# Designing a minibinder against MepB

The target is MepB, a bacterial protein. Its binding site combines strands, loops and part of a helix, and presents lysines and arginines alongside aromatic side chains.

Target sequence: MKEIVSDYQQEIESKEYKACSYKINGIKIIERTAKRTPKKIGQFVTCWKRNKNGITEPHKQTDDFEFFIIKAITKNNRGFFKFPKEVLINKGIVSTEKKDGKRGFRVYPAWDKPTSKQAQKTQAWQLTYFTDESN

Starting design, an 80-residue minibinder: MTIEEELDEYLDGDIRVILGGEPLSPEEAELAREAVSPIFLERAAAGEDRADLEAELFSRMARTLAEYRLYIRAERRARQ

Here is the predicted structure of the unmutated complex.
């Protein structure tokens, strides 16, 4: 099926994470590009929005989007995660009435090799949603 | 490494990159540390998943800094 992109909006906030949103075939996407950090394996990404008072908050279950796309780009590797909202809710990243979500989180693309059991478990479920575009 | 040393490494290293943008003022850095230190020390000692803890620390710092910056902006307007 041919993908039709519409409603592209680049966000000035979180410029270092290349924040934008758009629709693919009418389906609302929130997109970010994750960053490497110096002390830990994996890549970190912000995924907040601001309320009307300018305070950062997590995205909510009731917000108008269906997927986060999180790009991971290094010198030698690139890929992306496509996380459905339901998964983000189940993992505590998107807020519900009962639990606040997160303003950022860490992702582990296939080429990052975390050594702790905790990080390996996180990578395992994340890779279900990952597409590796490296050569 | 102690849990306190782990927090210091995170605040001195990864958090600076994660926040991006302009460097934190000394006051902002102190507020960020105060916002997260008790929670990190308690939960890391309890063995909480470090990725989940990292996301929680970031959420607390980001909210605290946004509130502080709005407060400072409002104070400056009131002085004019």
């Amino acid at each position: 099926m041919k993908e039709i992109v519409s409603d592209y909006q680049q966000e000035i906030e979180s410029k270092e994470y290349k924040a934008c949103s758009y629709k693919i075939n009418g389906i609302k996407i929130i997109e970010r590009t994750a960053k490497r950090t110096p002390k830990k394996i994996g890549q970190f990404v912000t995924c907040w929005k601001r309320n009307k008072n300018g305070i950062t908050e997590p995205h909510k279950q009731t917000d108008d989007f269906e997927f986060f796309i999180i790009k991971a780009i290094t010198k030698n590797n690139r890929g992306f995660f496509k996380f459905p909202k339901e998964v983000l809710i189940n993992k505590g990243i998107v807020s519900t009435e009962k639990k606040d979500g997160k303003r950022g989180f860490r992702v582990y693309p296939a080429w990052d090799k975390p050594t702790s059991k905790q990080a390996q478990k996180t990578q395992a479920w994340q890779l279900t949603y990952f597409t590796d575009e490296s050569n | 490494m102690t849990i306190e040393e782990e927090l210091d490494e995170y605040l001195d290293g990864d958090i600076r990159v994660i926040l991006g943008g302009e460097p934190l003022s000394p006051e902002e850095a102190e507020l960020a540390r105060e916002a997260v230190s008790p929670i990190f020390l308690e939960r890391a000692a309890a063995g909480e998943d470090r990725a989940d803890l990292e996301a929680e620390l970031f959420s607390r710092m980001a909210r605290t800094l946004a509130e502080y910056r709005l407060y400072i902006r409002a104070e400056r307007r009131a002085r004019q």

Every structure and binding outcome here is a computational prediction, not an assay result. Each mutant is made from the best design so far, called the working design, and compared with it. Substitutions are always in the binder.

## 1. Glu9Lys and Ala55Trp

Problem: Glu9, in the binder's first helix, grazes target Lys39. Ala55, in its third helix, rests against target Lys102 and Phe105. Which binds more strongly, the working design or a mutant with Glu9Lys and Ala55Trp?

Solution: The working design, by a wide predicted margin. The mutant has no reliable pose. Tryptophan may be too bulky here, or lysine may repel Lys39; the pair cannot separate these explanations.

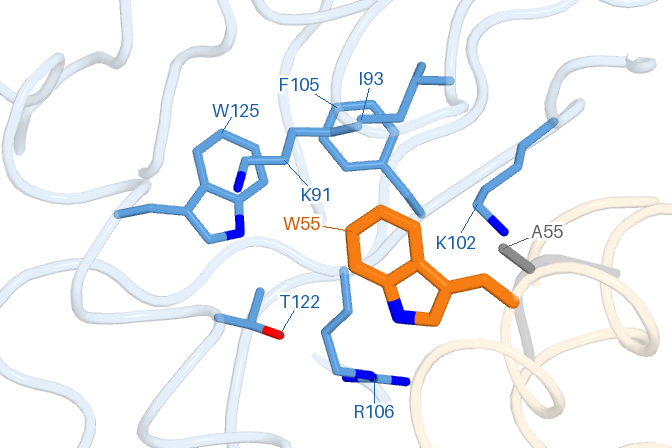
Ala55Trp near target Lys102 and Phe105, with the old side chain gray, the new one orange and target residues blue. The close-ups each come from a single predicted structure, whose polar contacts are dashed; only those that persist from model to model count as bonds in the text.

## 2. Glu67Asp

Problem: Glu67, in the third helix, lies against target Ile55. Which way does Glu67Asp shift affinity?

Solution: Downward, according to the prediction. Aspartate makes no lasting target contact. The charge is unchanged, so glutamate's extra reach probably matters.

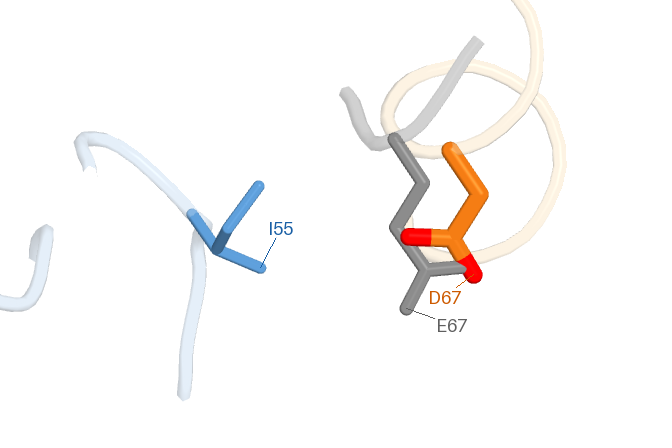
Glu67Asp beside target Ile55.

## 3. Arg63Tyr

Problem: Arg63, in the third helix, sits near the like charge of target Arg103. How does Arg63Tyr affect recognition?

Solution: Predicted recognition suffers badly, and no dependable pose emerges. Removing an apparent repulsion is not enough; arginine's long, flexible chain may fit better than a rigid ring.

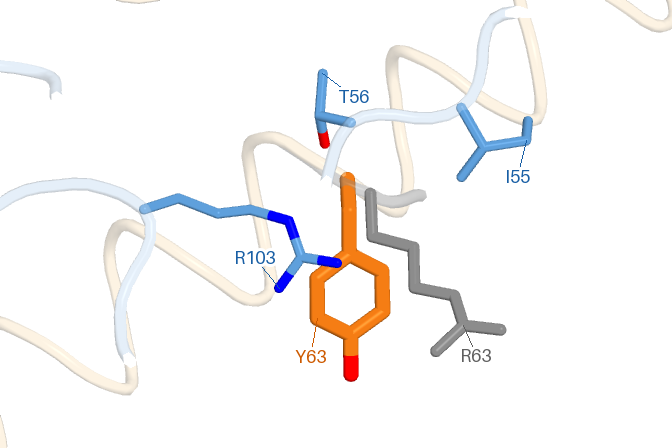
Arg63Tyr in an overlay with target Ile55, Thr56 and Arg103.

## 4. Asp14Leu

Problem: Asp14, in the first helix, touches target Thr37 and Lys39, hydrogen-bonds to the backbone of Lys39 and Lys40, and forms a salt bridge with Arg106. Does Asp14Leu hold onto the target as well?

Solution: Yes, about as well in the prediction, so the working design stays. Leucine meets target Phe44. Binder Val17 loses its contacts, but binder Glu9 and Tyr10 engage the target's Lys39–Lys40 loop, perhaps offsetting the losses.

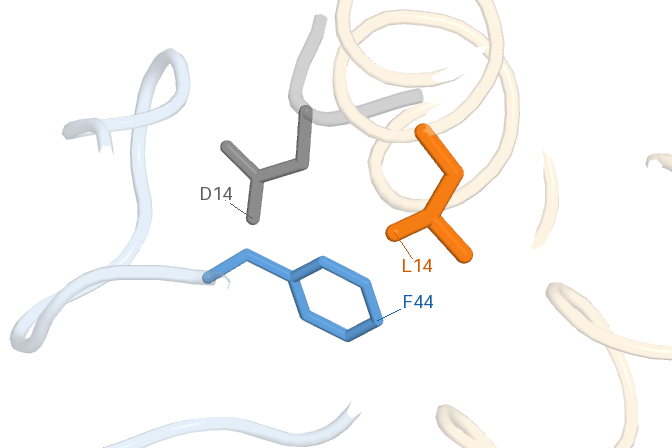
Asp14Leu in an overlay with target Phe44.

## 5. Phe58His and Ala66Met

Problem: In the third helix, Phe58 nestles among target Phe44, Thr46, Trp48, Arg103 and Gly104, while Ala66 touches target Ile55. Does a mutant with Phe58His and Ala66Met at least match the working design?

Solution: No, it is predicted to fall far short, with no convincing pose. Polar histidine may suit the aromatic pocket poorly, or methionine may crowd Ile55.

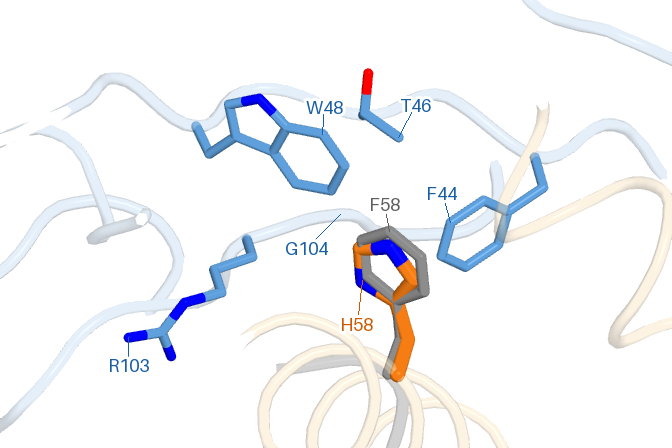
Phe58His among target Phe44, Thr46, Trp48, Arg103 and Gly104.

## 6. Glu9Leu and Gly20Pro

Problem: Glu9 grazes target Lys39, and Gly20, in the loop after the first helix, brushes target Glu16 and Lys35. How does Glu9Leu with Gly20Pro rank against the working design?

Solution: They look equivalent in the prediction, and neither substitution is kept. Leu9 remains peripheral. Proline settles against target Tyr17 and Trp48, but binder Ile18 leaves target Thr37, so gain and loss may cancel.

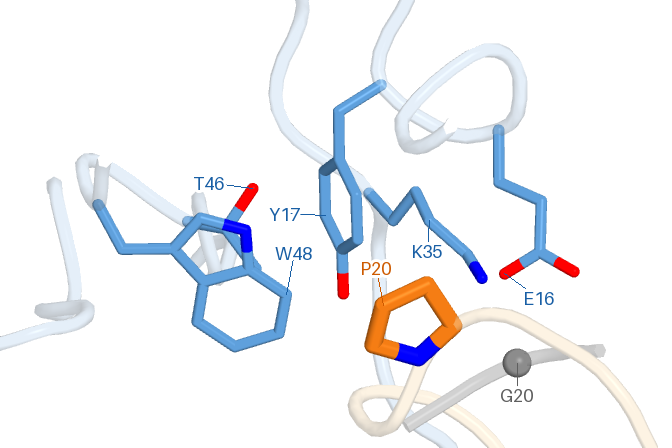
Gly20Pro near target Glu16, Tyr17, Lys35 and Trp48.

## 7. Ala66Ser

Problem: Ala66 offers a methyl group to target Ile55. In which direction does Ala66Ser move affinity?

Solution: Upward; predicted affinity rises, and this mutant becomes the working design. Serine keeps the Ile55 contact and hydrogen-bonds to the backbone of target Thr56. The backbone of binder Ala62 also bonds to Thr56, and binder Leu70 reaches target Asn53. A small hydroxyl seems to add a bond without crowding the strand.

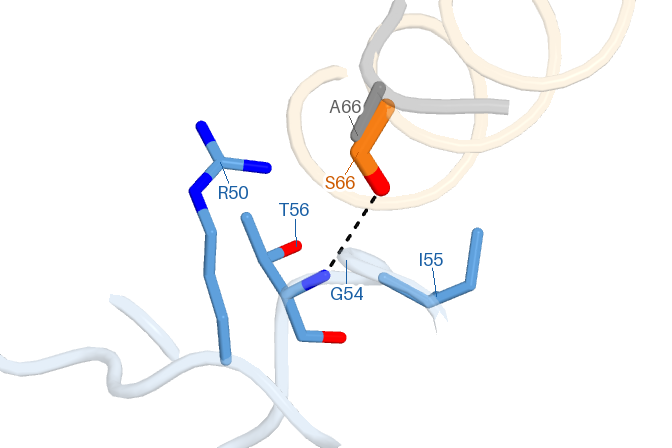
Ala66Ser beside target Ile55 and Thr56.

## 8. Glu9Asp and Arg63Ile

Problem: Glu9 only skims target Lys39, while Arg63 now lies against target Arg103. What do Glu9Asp and Arg63Ile do to recognition?

Solution: Recognition is predicted to suffer greatly. Asp9 stays peripheral, and Ile63 touches target Trp48, Thr56 and Arg103. The binder shifts, gaining some contacts but losing those with target Gln118, Phe44 and Lys102 made by its Asp49, Glu54 and Ala55. Branched isoleucine may displace the helix, though it is not tested alone.

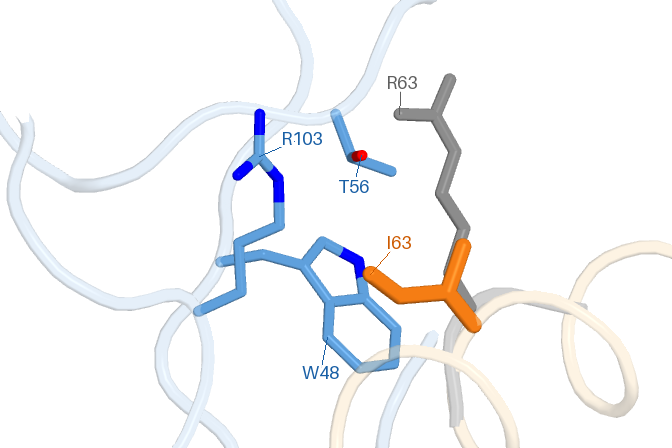
Arg63Ile in an overlay with target Trp48, Thr56 and Arg103.

## 9. Asp14Lys and Glu56Tyr

Problem: Asp14 binds the target's Thr37–Lys39 stretch and pairs with Arg106. Glu56, in the third helix, pairs with target Lys102. With Asp14Lys and Glu56Tyr, does the binder hold on as well?

Solution: No, its predicted hold is far weaker, and its placement is uncertain. Both acids are gone. Since neutral leucine is tolerated at 14, a positive charge facing basic residues is one suspect, but Tyr56 could also contribute.

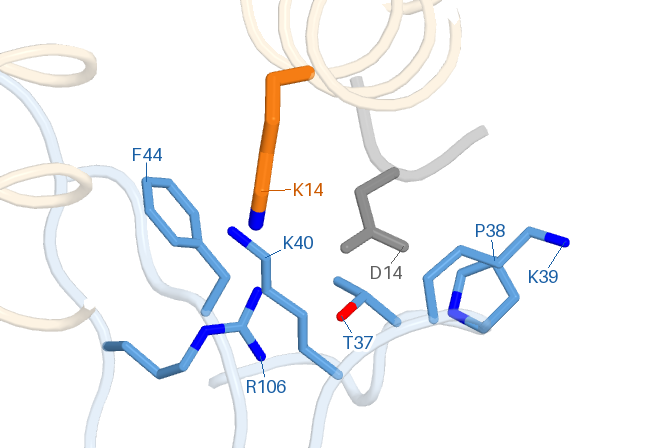
Asp14Lys in an overlay with target Thr37, Lys39, Lys40 and Arg106.

## 10. Val17Gln

Problem: Val17, in the first helix, rests on target Thr37 and Pro38, and its backbone bonds to Lys35. Does Val17Gln clear the bar set by the working design?

Solution: No, it falls short in the prediction. Glutamine finds no stable contact, and the binder shifts: its Met1 and Glu6 reach the target's Lys39–Lys40 loop while its Asp14 lets go of Thr37 and Lys39. Compact, nonpolar valine probably helps seat this helix.

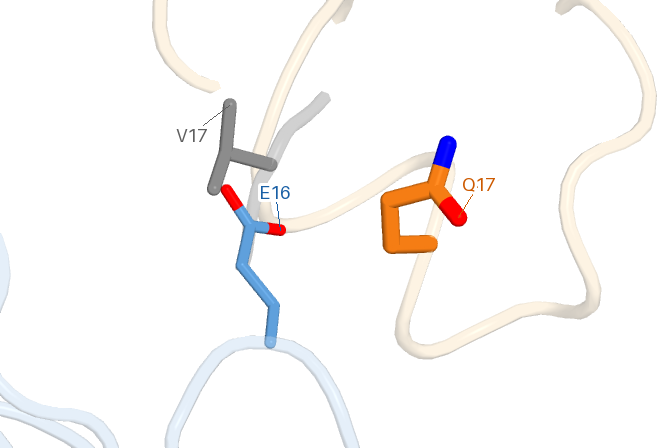
Val17Gln in an overlay with target Glu16.

## 11. Glu54Arg

Problem: Glu54, in the third helix, lies against target Phe44 and forms a salt bridge with Arg106. Which binds more strongly, Glu54Arg or the working design?

Solution: The working design is predicted to be much stronger. The mutant finds no trustworthy pose, plausibly because an attraction to Arg106 becomes a repulsion.

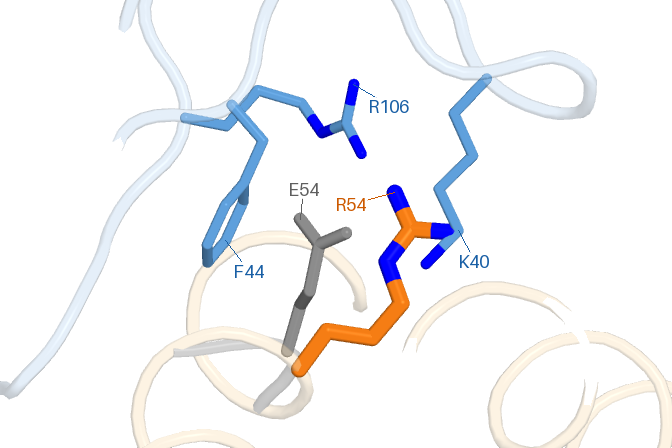
Glu54Arg in an overlay with target Lys40, Phe44 and Arg106.

## 12. Glu54Ser and Glu67Ile

Problem: Glu54 contacts target Phe44 and Arg106, and Glu67 contacts target Ile55. Which way do Glu54Ser and Glu67Ile shift affinity?

Solution: Sharply downward in the prediction, without a reliable pose. Both replacements tried at 54 remove the acid, suggesting its salt bridge matters, although Ile67 may share responsibility here.

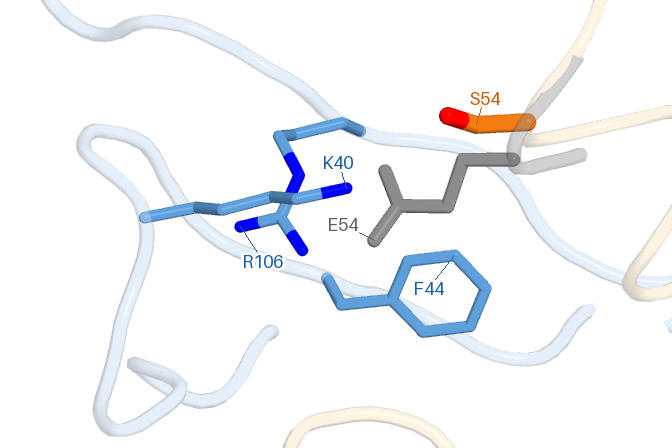
Glu54Ser near target Lys40, Phe44 and Arg106.

## 13. Arg63Pro and Leu70Ile

Problem: Arg63 leans on target Arg103, and Leu70, farther along the third helix, touches target Asn53 and Ile55. How do Arg63Pro and Leu70Ile affect recognition?

Solution: Predicted recognition suffers. Pro63 still touches Arg103, and Ile70 meets target Gly54. Binder Ser66 bonds to target Arg50, but it and Ala62 lose their bonds to Thr56. Proline may distort the helix, though the effect of Ile70 cannot be separated.

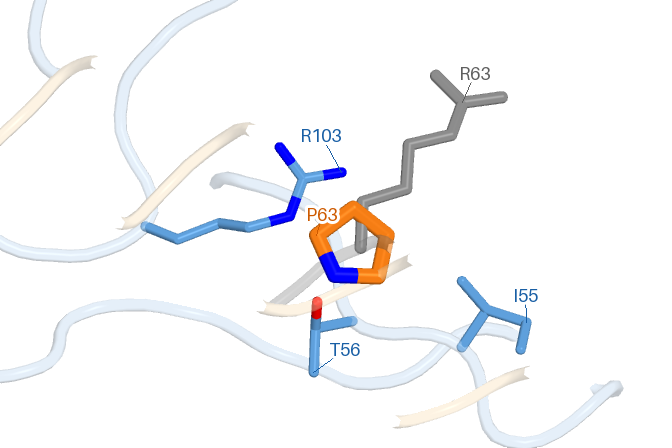
Arg63Pro near target Ile55, Thr56 and Arg103.

## 14. Ala51Asp

Problem: Ala51, early in the third helix, hardly reaches target Tyr108. Does Ala51Asp hold the target as well?

Solution: Yes, and better in the prediction, making it the working design. Aspartate forms a salt bridge with target Lys40, sits against Tyr108, and hydrogen-bonds to Tyr108 and Thr122. Binder Asp14 also regains its bond to the Lys40 backbone. The carboxylate appears to suit a spot ringed by a positive charge and hydroxyl groups.

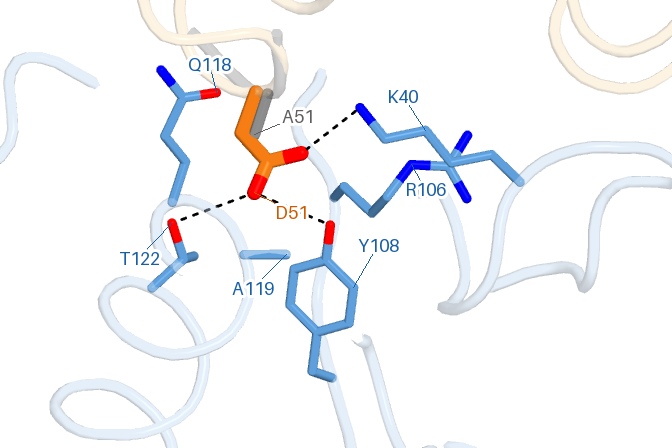
Ala51Asp among target Lys40, Tyr108 and Thr122.

## 15. Ser59Asp

Problem: Ser59, in the third helix, touches target Arg103 and hydrogen-bonds to its backbone. Is Ser59Asp at least as good as the working design?

Solution: No, it is predicted to fall short. Aspartate keeps those contacts and adds a salt bridge with Arg103. However, binder Ala55, Glu56 and Arg63 lose contacts with target Phe105, Lys102 and Arg103, respectively. The new pairing may disturb the fit along this loop.

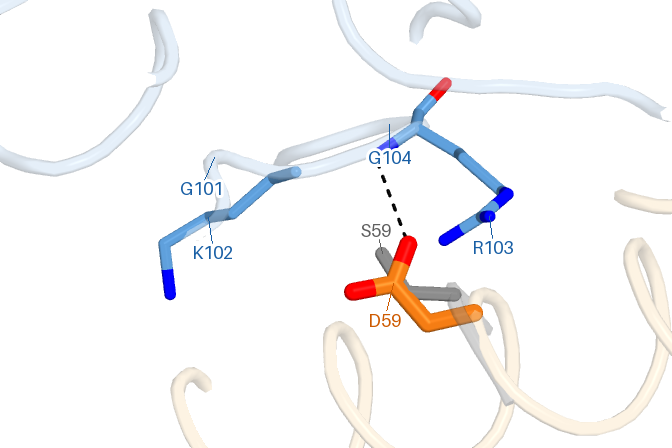
Ser59Asp beside target Lys102 and Arg103.

## 16. Gly13Thr and Leu70Val

Problem: Gly13, in the first helix, brushes target Pro38, while Leu70 touches target Asn53 and Ile55. Which binds more strongly, the working design or a mutant with Gly13Thr and Leu70Val?

Solution: The mutant is predicted to be stronger, and both substitutions are kept. Threonine reaches target Lys39, valine fits against target Gly54 and Ile55, and binder Ser66 now rests on target Thr56. Closer packing at either end of the interface could explain the gain.

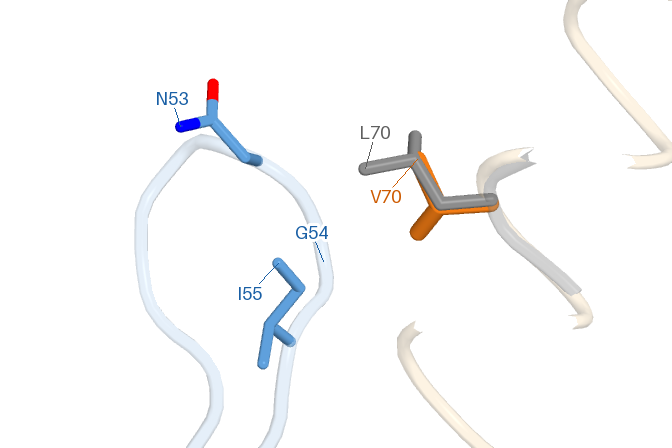
Leu70Val beside target Asn53, Gly54 and Ile55.

## 17. Asp52Glu and Ser59Asp

Problem: Asp52, in the third helix, has no lasting target contact, and Ser59 bonds to the backbone of target Arg103. Where do Asp52Glu and Ser59Asp take affinity?

Solution: Downward, in the prediction. Glu52 pairs with target Lys102 and Asp59 with Arg103, and the first helix gains polar contacts. Yet binder Asp51 loses target Thr122, and Ala55 and Glu56 again lose Phe105 and Lys102. The repeated losses suggest Asp59 is responsible.

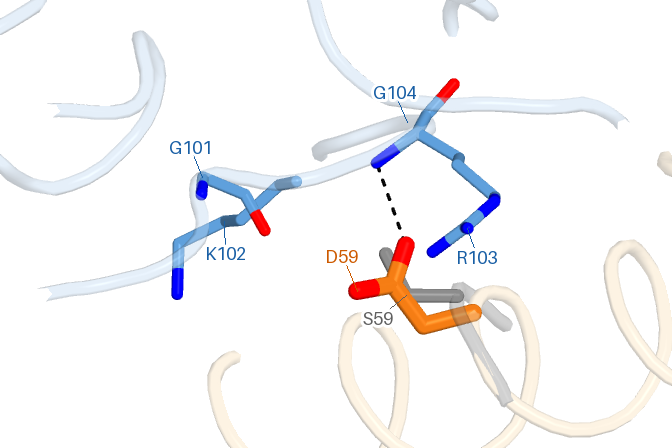
Ser59Asp near target Gly101, Lys102, Arg103 and Gly104.

## What MepB wants from a binder

The best design is mutant 16, which carries Gly13Thr, Ala51Asp, Ala66Ser and Leu70Val. It is predicted to bind far better than the start, with a confidently modelled interface.

Final sequence: MTIEEELDEYLDTDIRVILGGEPLSPEEAELAREAVSPIFLERAAAGEDRDDLEAELFSRMARTLSEYRVYIRAERRARQ

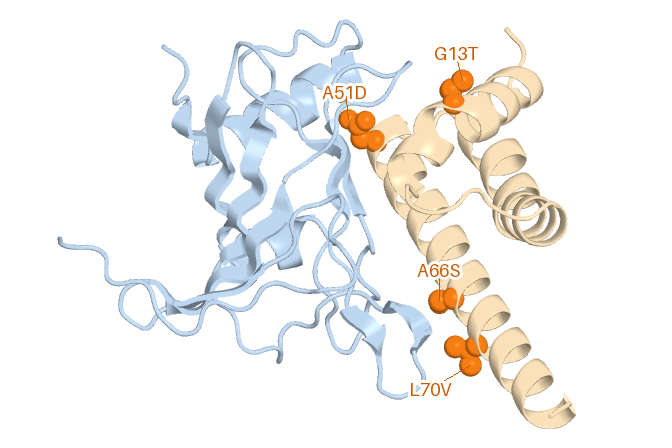
The final complex, with the target pale blue, the binder pale orange and side chains that differ from the start as orange spheres.

The predictions favor an interface carried mainly by the binder's third helix. Acids at 51 and 54 face the target's Lys40 and Arg106, and Glu56 pairs with its Lys102. Binder Phe58 fills the pocket by target Phe44 and Trp48, with small residues nearby at 55 and 59. Along target Gly54–Thr56, the favored binder residues are a small hydroxyl at 66, the longer acid at 67 and valine at 70.

In the first helix, the predictions favor nonpolar Val17 against target Pro38. Thr13 arrives together with Val70, so their individual worth is unknown. Position 14 accepts aspartate or leucine.

The predictions argue against a positive charge at 54, aspartate at 59, glutamine at 17 and replacing Arg63 despite its like-charged neighbor. Lysine at 14, histidine at 58 and bulk at 55 or 66 are also suspect, though tested only in pairs. On this basic surface, an added salt bridge seems to help only when the surrounding contacts survive.